The target is phosphoribosyl-AMP cyclohydrolase: MSDNWIENLKYDERGLIPAIAQDHQDGTILMMAWMNRHALELTIATGEVHYWSRSRQELWHKGATSGHIQKLKKLYYDCDRDVILVKIEQVGDIACHTGERSCFFKEVPLTK

The starting binder is a nanobody, numbered sequentially along its chain: ELQLVESGGGLVQAGGSLTVSCAASGFTSSSVFTGWSRQAPGKERELVAGILPSGVPYYADTVKGRFTISRDNAKNTLYLQMNSLKPEDTAMYYCARTDLGSTVEAGELDYWGQGTQVTVSG

Predicted structure:
């Protein structure tokens, strides 16, 4: 039963599922990317987050080159089984390729 | 009872090759991730290669193209063929596994053997 949850996720037609990375301590949403099943399995096995790079069509060990790895603390799937949430420790406090802590740093001004 | 026994380590010159093996008892490969980690003195354990339950191999960037992991299911034995060895490959090599369908602690691979030493001179 619990050992089937990876198989029961709703991967899209390319075998991908979106994954949200959130800081495990303060709850900041750091980034979003995609995982295939192998990236998810490696994330669990290594305790370090792996994504699937859609542009490079390859496994992406987040932060492997820079040292800014994402250490897995908790993992969730949503109620519809079509999104993954990983609560992580962001080593070096840089999740974005721009050098920002979070990829969500460009605010759209909202007015009345 | 689950047992993991590593063997095949030794001293080798830089540029040389070596194969280490991991014999398992009570081991089933069809539901688990199995792999090789290494630890040099003063450094943290590093996963260098693995086989996903699907049979797809994984390699760390530091060894990709030089190391080949394989599994003989009839013998319950995992192999790591190491080519083009460098002094920085010197480490104790450990066989490891985890059941990916389990809710057991992520990143905590099971290491039951004492490891096998690989020393690369030159």
């Amino acid at each position: 039963m619990s050992d089937n949850w990876i198989e029961n996720l709703k991967y899209d037609e390319r075998g991908l599922i979106p994954a949200i990375a959130q800081d495990h301590q303060d709850g900041t949403i750091l980034m979003m990317a995609w995982m295939n099943r192998h990236a998810l399995e490696l994330t669990i096995a290594t305790g370090e987050v792996h994504y699937w790079s859609r542009s490079r069509q390859e496994l992406w060990h987040k932060g492997a080159t820079s040292g800014h790895i994402q250490k897995l603390k908790k993992l969730y799937y949503d109620c519809d089984r079509d999104v993954i949430l990983v609560k992580i420790e962001q080593v070096g406090d840089i999740a974005c390729h721009t050098g920002e802590r979070s990829c969500f740093f460009k605010e759209v001004p909202l007015t009345k | 009872e689950l047992q993991l026994v590593e063997s095949g380590g030794g001293l080798v010159q830089a540029g040389g090759s070596l194969t280490v093996s991991c014999a398992a008892s009570g081991f089933t490969s069809s539901s688990v991730f199995t792999g090789w980690s290494r630890q040099a003195p003063g450094k943290e354990r590093e996963l260098v290669a693995g086989i996903l339950p699907s049979g797809v191999p994984y390699y760390a960037d530091t060894v990709k193209g030089r190391f080949t992991i394989s599994r003989d299911n009839a013998k319950n034995t995992l192999y790591l063929q190491m080519n083009s060895l460098k002094p920085e490959d010197t480490a104790m090599y450990y066989c490891a596994r985890t059941d990916l369908g389990s809710t057991v602690e992520a990143g905590e691979l099971d290491y039951w053997g004492q490891g096998t030493q690989v020393t690369v001179s030159g």

Every structure and binding outcome here comes from computation rather than experiment.

Would G101T be a step backward for this binder? No, it is a predicted step forward. In the binder's CDR3 loop, G101 only grazes the target's S2, D3 and W5. Threonine rests against target N4 and W5 and makes a backbone hydrogen bond to W5, so it probably fills space that glycine leaves empty. This design becomes the reference, the best so far and the basis for further replacements.

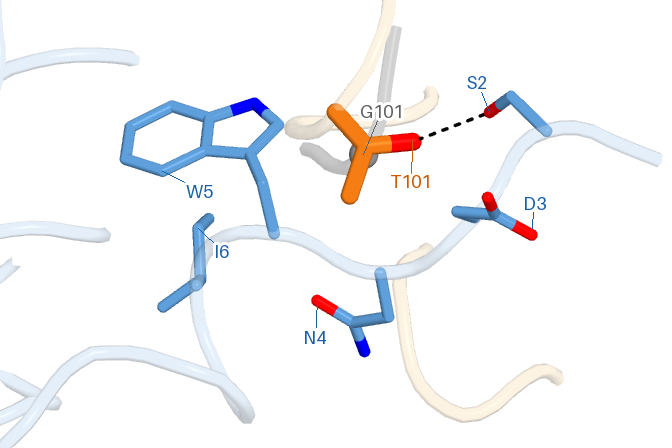
G101T is shown near target S2, D3, N4, W5 and I6, with the old residue gray, the new one orange and the target's residues blue. These views use one predicted model apiece and draw its polar contacts as dashes; the description keeps to bonds found in a majority of the models.

Does the design with T98R, V104K and L109M outperform the reference at binding? Yes, by a wide predicted margin. Among these CDR3 residues, R98 gains a faint contact with target I44, M109 brushes target A45 as leucine does, and position 104 has no lasting contact before or after. Such marginal contacts do not explain the gain, and no single replacement can take the credit. All three are carried forward.

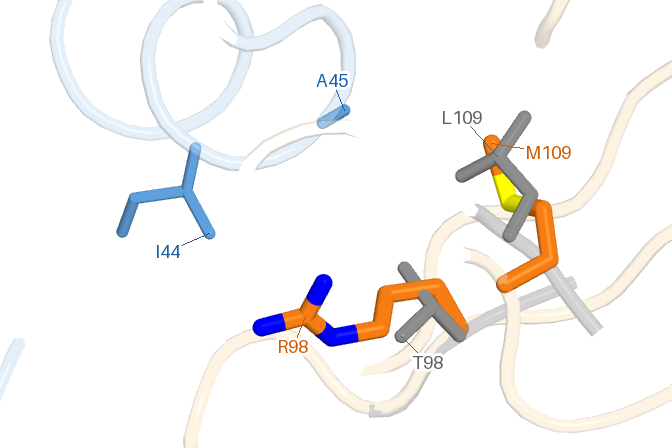
L109M and T98R are shown beside target I44 and A45.

Do V56G, L100Y and T101S together weaken or strengthen the binder's grip? They are predicted to weaken it. In CDR2, glycine gives up most of valine's contact with target H38. Y100 keeps target E41 and I44, trades A45 for I6, and forms hydrogen bonds to W5 and E41. S101 leaves target N4 and W5 and only skims D3. Binder S54 gains contacts with target R37 and E41, but the lost packing seems to outweigh the additions.

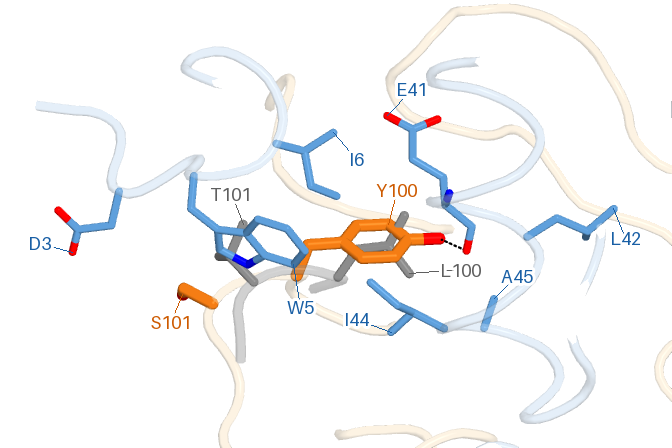
L100Y and T101S are shown with target D3, W5, I6, E41, I44 and A45.

Is the combination of F33K, L52T and L100K worth making? Probably not; binding is predicted to fall sharply. In the reference, F33 in CDR1 lies against target A45, L52 in CDR2 against H38, E41 and L42, and L100 in CDR3 against E41, I44 and A45. The new design cannot be placed reliably, so its contacts are unknown. Charged or smaller polar side chains are likely poor substitutes for the hydrophobic cover on this target helix.

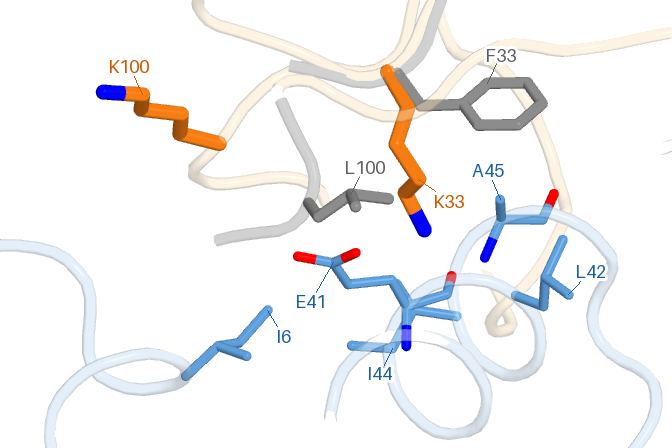
L100K and F33K are laid onto the earlier design's pose, near target I6, E41, L42, I44 and A45.

Would T101S alone set the binder back? Yes, predicted binding worsens. Threonine touches target N4 and W5, whereas serine keeps only N4. Serine retains the hydroxyl but lacks the methyl group, which suggests that this small piece of nonpolar surface helps the loop fit against the tryptophan.

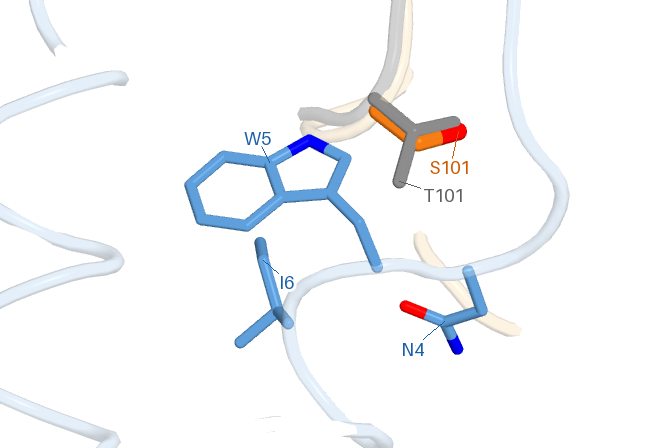
T101S is shown next to target N4, W5 and I6.

Does the G107H design outperform the reference? No, it is predicted to underperform. G107 in CDR3 forms a backbone-to-backbone hydrogen bond with target I44. Histidine preserves that bond and adds contact with target T46, while binder T101 picks up target I6, so the contacts do not account for the decline. One possibility is that the loop needs a backbone shape that glycine adopts more easily.

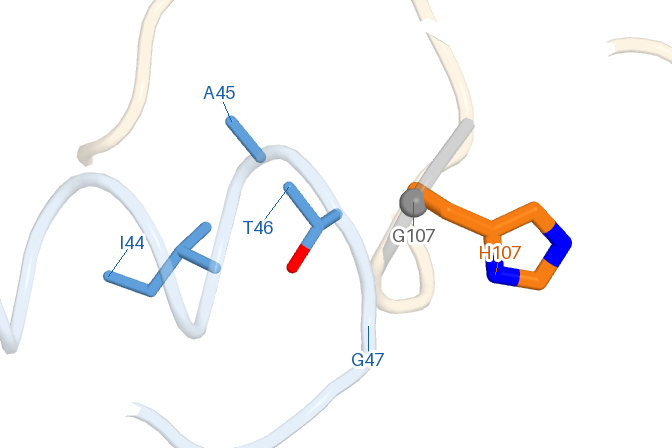
G107H is shown alongside target I44, A45, T46 and G47.

Does L100Y by itself loosen or tighten the hold on the target? It loosens the modelled hold greatly. Leucine nestles against target E41, I44 and A45. Tyrosine adds a backbone hydrogen bond to target W5 and a hydrogen bond to the backbone of E41, but loses A45, and binder T101 no longer leans on W5. The larger ring appears to disturb a close fit that the new bonds cannot make up for.

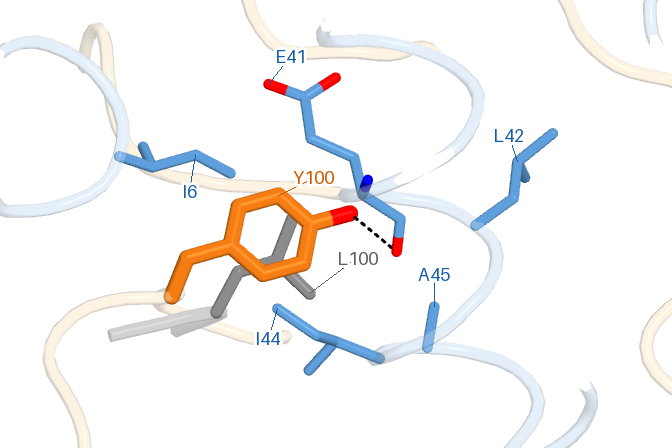
L100Y is shown among target I6, E41, L42, I44 and A45.

How about G107I, is that worth it? Probably not; a large drop in binding is expected. Isoleucine touches target G47, but glycine's backbone hydrogen bond to target I44 disappears, and binder A106 comes away from target L72. A bulky side chain that branches close to the backbone probably keeps this stretch of CDR3 from approaching the helix closely enough.

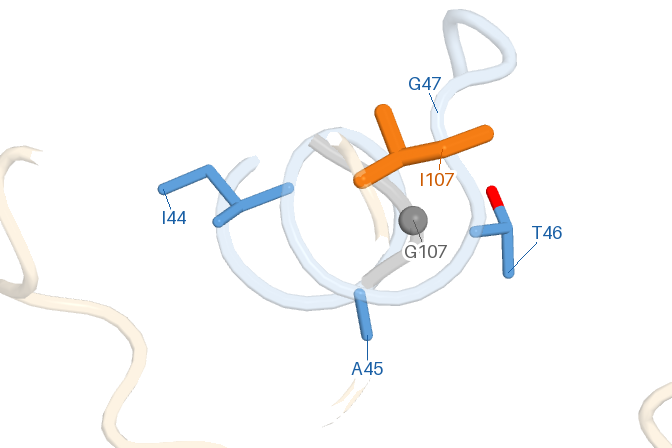
G107I is shown with target I44, A45, T46 and G47.

Would pairing V56G with L100Y be a step backward? Yes, and the predicted loss is large. G56 retains little of valine's contact with target H38. Y100 again forms hydrogen bonds to target W5 and E41 while losing A45, and binder T101 loses W5. New contacts from binder S54 to target R37 and E41 bring no rescue. The contacts leave unclear why the earlier design that also carries T101S suffers less.

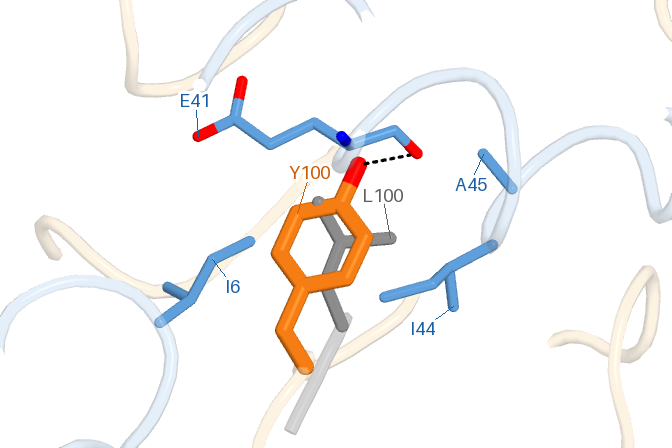
L100Y is shown against target I6, E41, I44 and A45.

Does the design with V56Y and Y58S bind better than the reference? Yes, it is predicted to do better. In CDR2, Y56 keeps valine's contact with target H38 and extends to L59 on a target strand. S58 stays against target L42 but gives up tyrosine's contact with T46. The longer reach of the ring at 56 plausibly supplies the gain, although neither replacement is tested alone. Both enter the new reference.

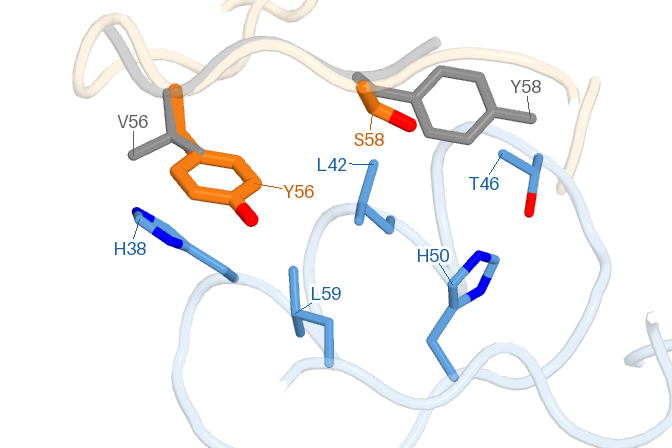
V56Y and Y58S are shown near target H38, L42, T46, H50 and L59.

Do L52N, Y56N and S58I weaken or strengthen the grip? They weaken it severely in the prediction. In the reference, L52 covers target H38, E41 and L42, Y56 spans H38 and L59, and S58 meets L42. No dependable arrangement of the complex emerges after the replacements. The polar asparagines may strip CDR2 of its packing surface, though isoleucine could share the blame.

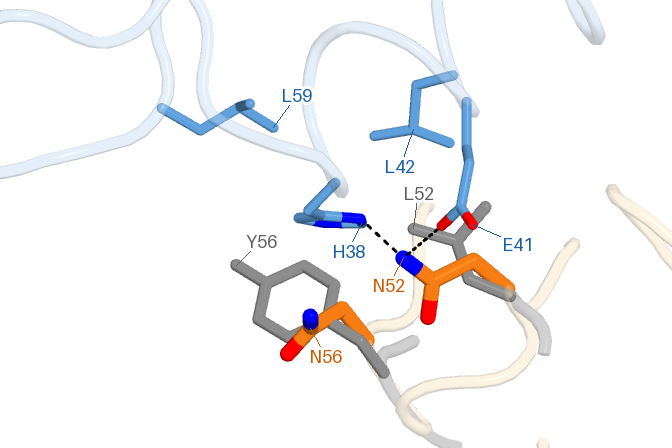
L52N and Y56N are shown with target H38, E41, L42 and L59.

Is it worth combining Y56L, S58Y and K104V? Probably not; binding is predicted to fall. L56 holds on to target H38 but misses L59, Y58 regains target T46 alongside L42, and position 104 makes no steady contact either way. The result fits the idea that reaching L59 matters more than reaching T46, but the three effects cannot be separated.

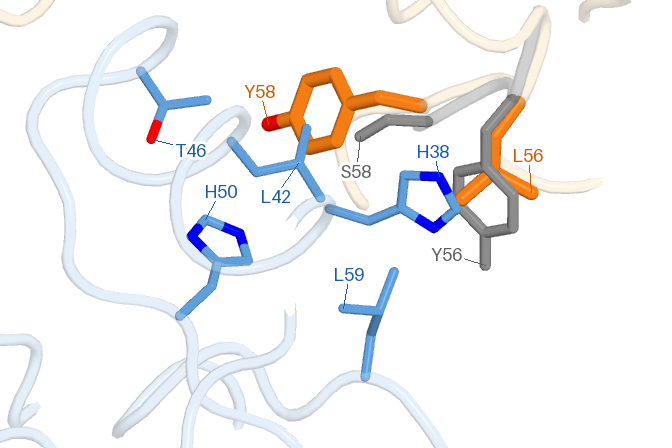
Y56L and S58Y are shown beside target H38, L42, T46, H50 and L59.

Would S58K be a step backward for this binder? No, the prediction is more like standing still. Lysine keeps serine's contact with target L42 and adds hydrogen bonds to target H50 and H61. Their benefit may be offset by the cost of restraining a flexible, charged side chain and drawing it away from water. The reference keeps S58.

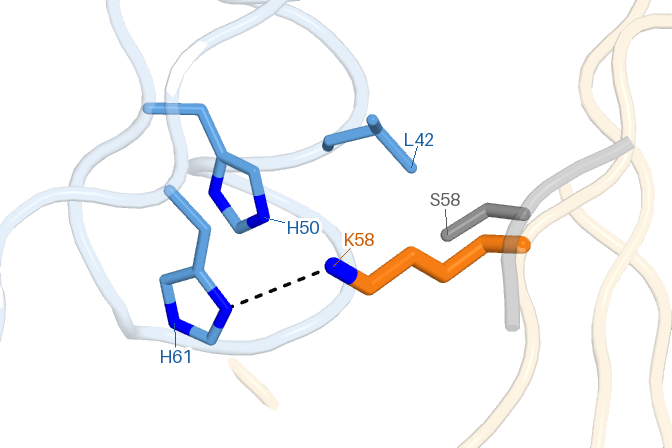
S58K is shown with target L42, H50 and H61.

Does the design with F33L and G107T outperform the reference? No, its computed binding falls far short. L33 scarcely reaches target A45, where phenylalanine sits snugly, and T107 loses glycine's backbone bond to target I44 without finding another partner. Binder L52, Y56 and A106 also lose target H38, L59 and L72, respectively. New hydrogen bonds run from binder S30 to target N4 and E7 and from binder S31 to target R37, suggesting that the whole nanobody shifts into a poorer fit.

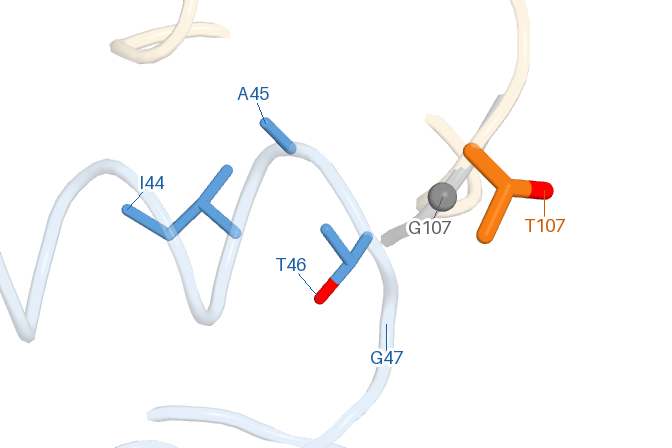
G107T is shown near target I44, A45, T46 and G47.

Do R98F and L100I loosen or tighten the binder's hold? They are expected to loosen it greatly. In the reference, R98 only brushes target I44, while L100 fits against E41, I44 and A45. The new design has no trustworthy placement to compare. Isoleucine's different branching may spoil the fit, or arginine may support the shape of CDR3 in a way that phenylalanine cannot.

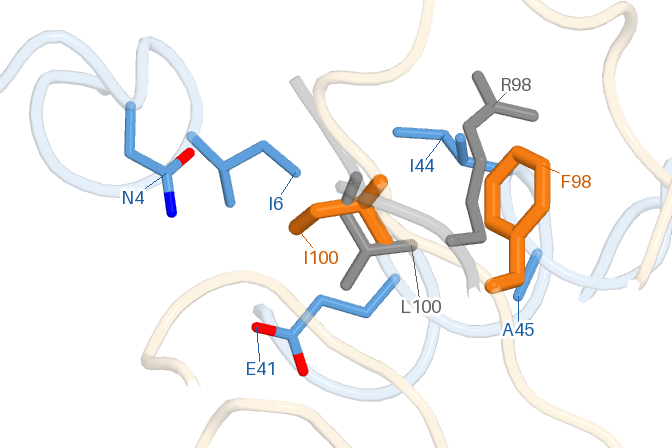
L100I and R98F are shown among target N4, I6, E41, I44 and A45.

Is F33I worth making? Probably not; predicted binding drops steeply. F33 lies against target A45, and with isoleucine there the complex can no longer be modelled with confidence. Since this replacement comes alone, hydrophobic character by itself seems insufficient at 33. The broad, flat ring may be needed to cover the small alanine or to brace the neighboring binder loops.

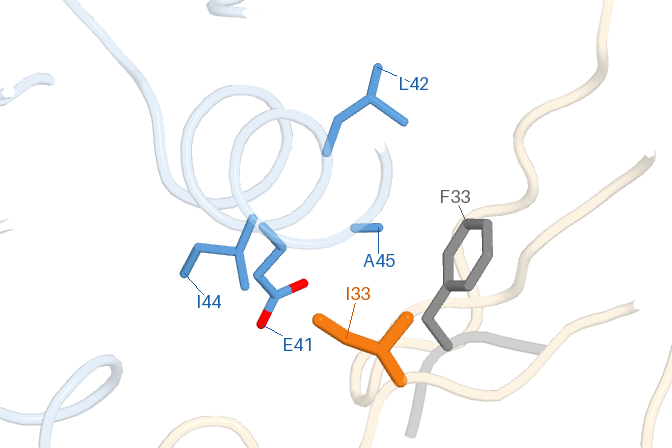
F33I is shown beside target E41, L42, I44 and A45.

Which design is best overall? It is the one carrying V56Y, Y58S, T98R, G101T, V104K and L109M, which has a confidently modelled interface and is predicted to bind far better than the start.

Its sequence is: ELQLVESGGGLVQAGGSLTVSCAASGFTSSSVFTGWSRQAPGKERELVAGILPSGYPSYADTVKGRFTISRDNAKNTLYLQMNSLKPEDTAMYYCARRDLTSTKEAGEMDYWGQGTQVTVSG

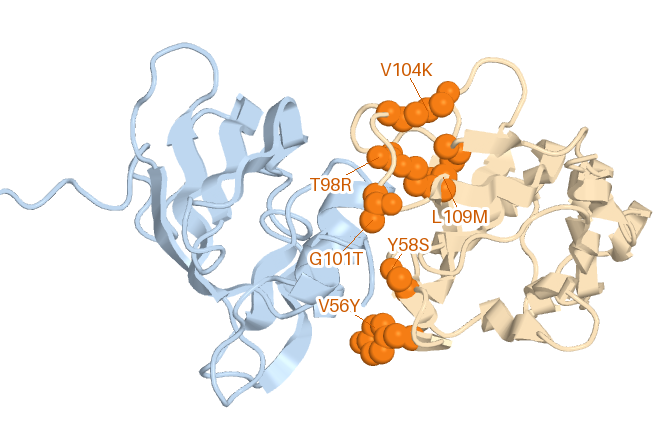
The whole final complex is shown with the target pale blue, the binder pale orange and the side chains that differ from the start as orange spheres.

What does this target want from a binder? The predictions favor close hydrophobic packing along the target helix from H38 to A45, supplied by the binder's aromatic F33 and leucines at 52 and 100. They also favor glycine at 107, whose backbone bonds to target I44 while neighboring A106 meets target L72. Around this core, they prefer threonine at 101 against target N4 and W5, and tyrosine at 56 reaching target H38 and L59, paired with serine or lysine at 58. Binder R98, K104 and M109 are favored as a group, for reasons the contacts do not reveal.

The predictions argue against bulk at 107, tyrosine at 100, isoleucine at 33, serine at 101, and combinations that put polar or charged side chains into the hydrophobic core. On this surface, they favor preserving a snug fit over adding hydrogen bonds at its expense.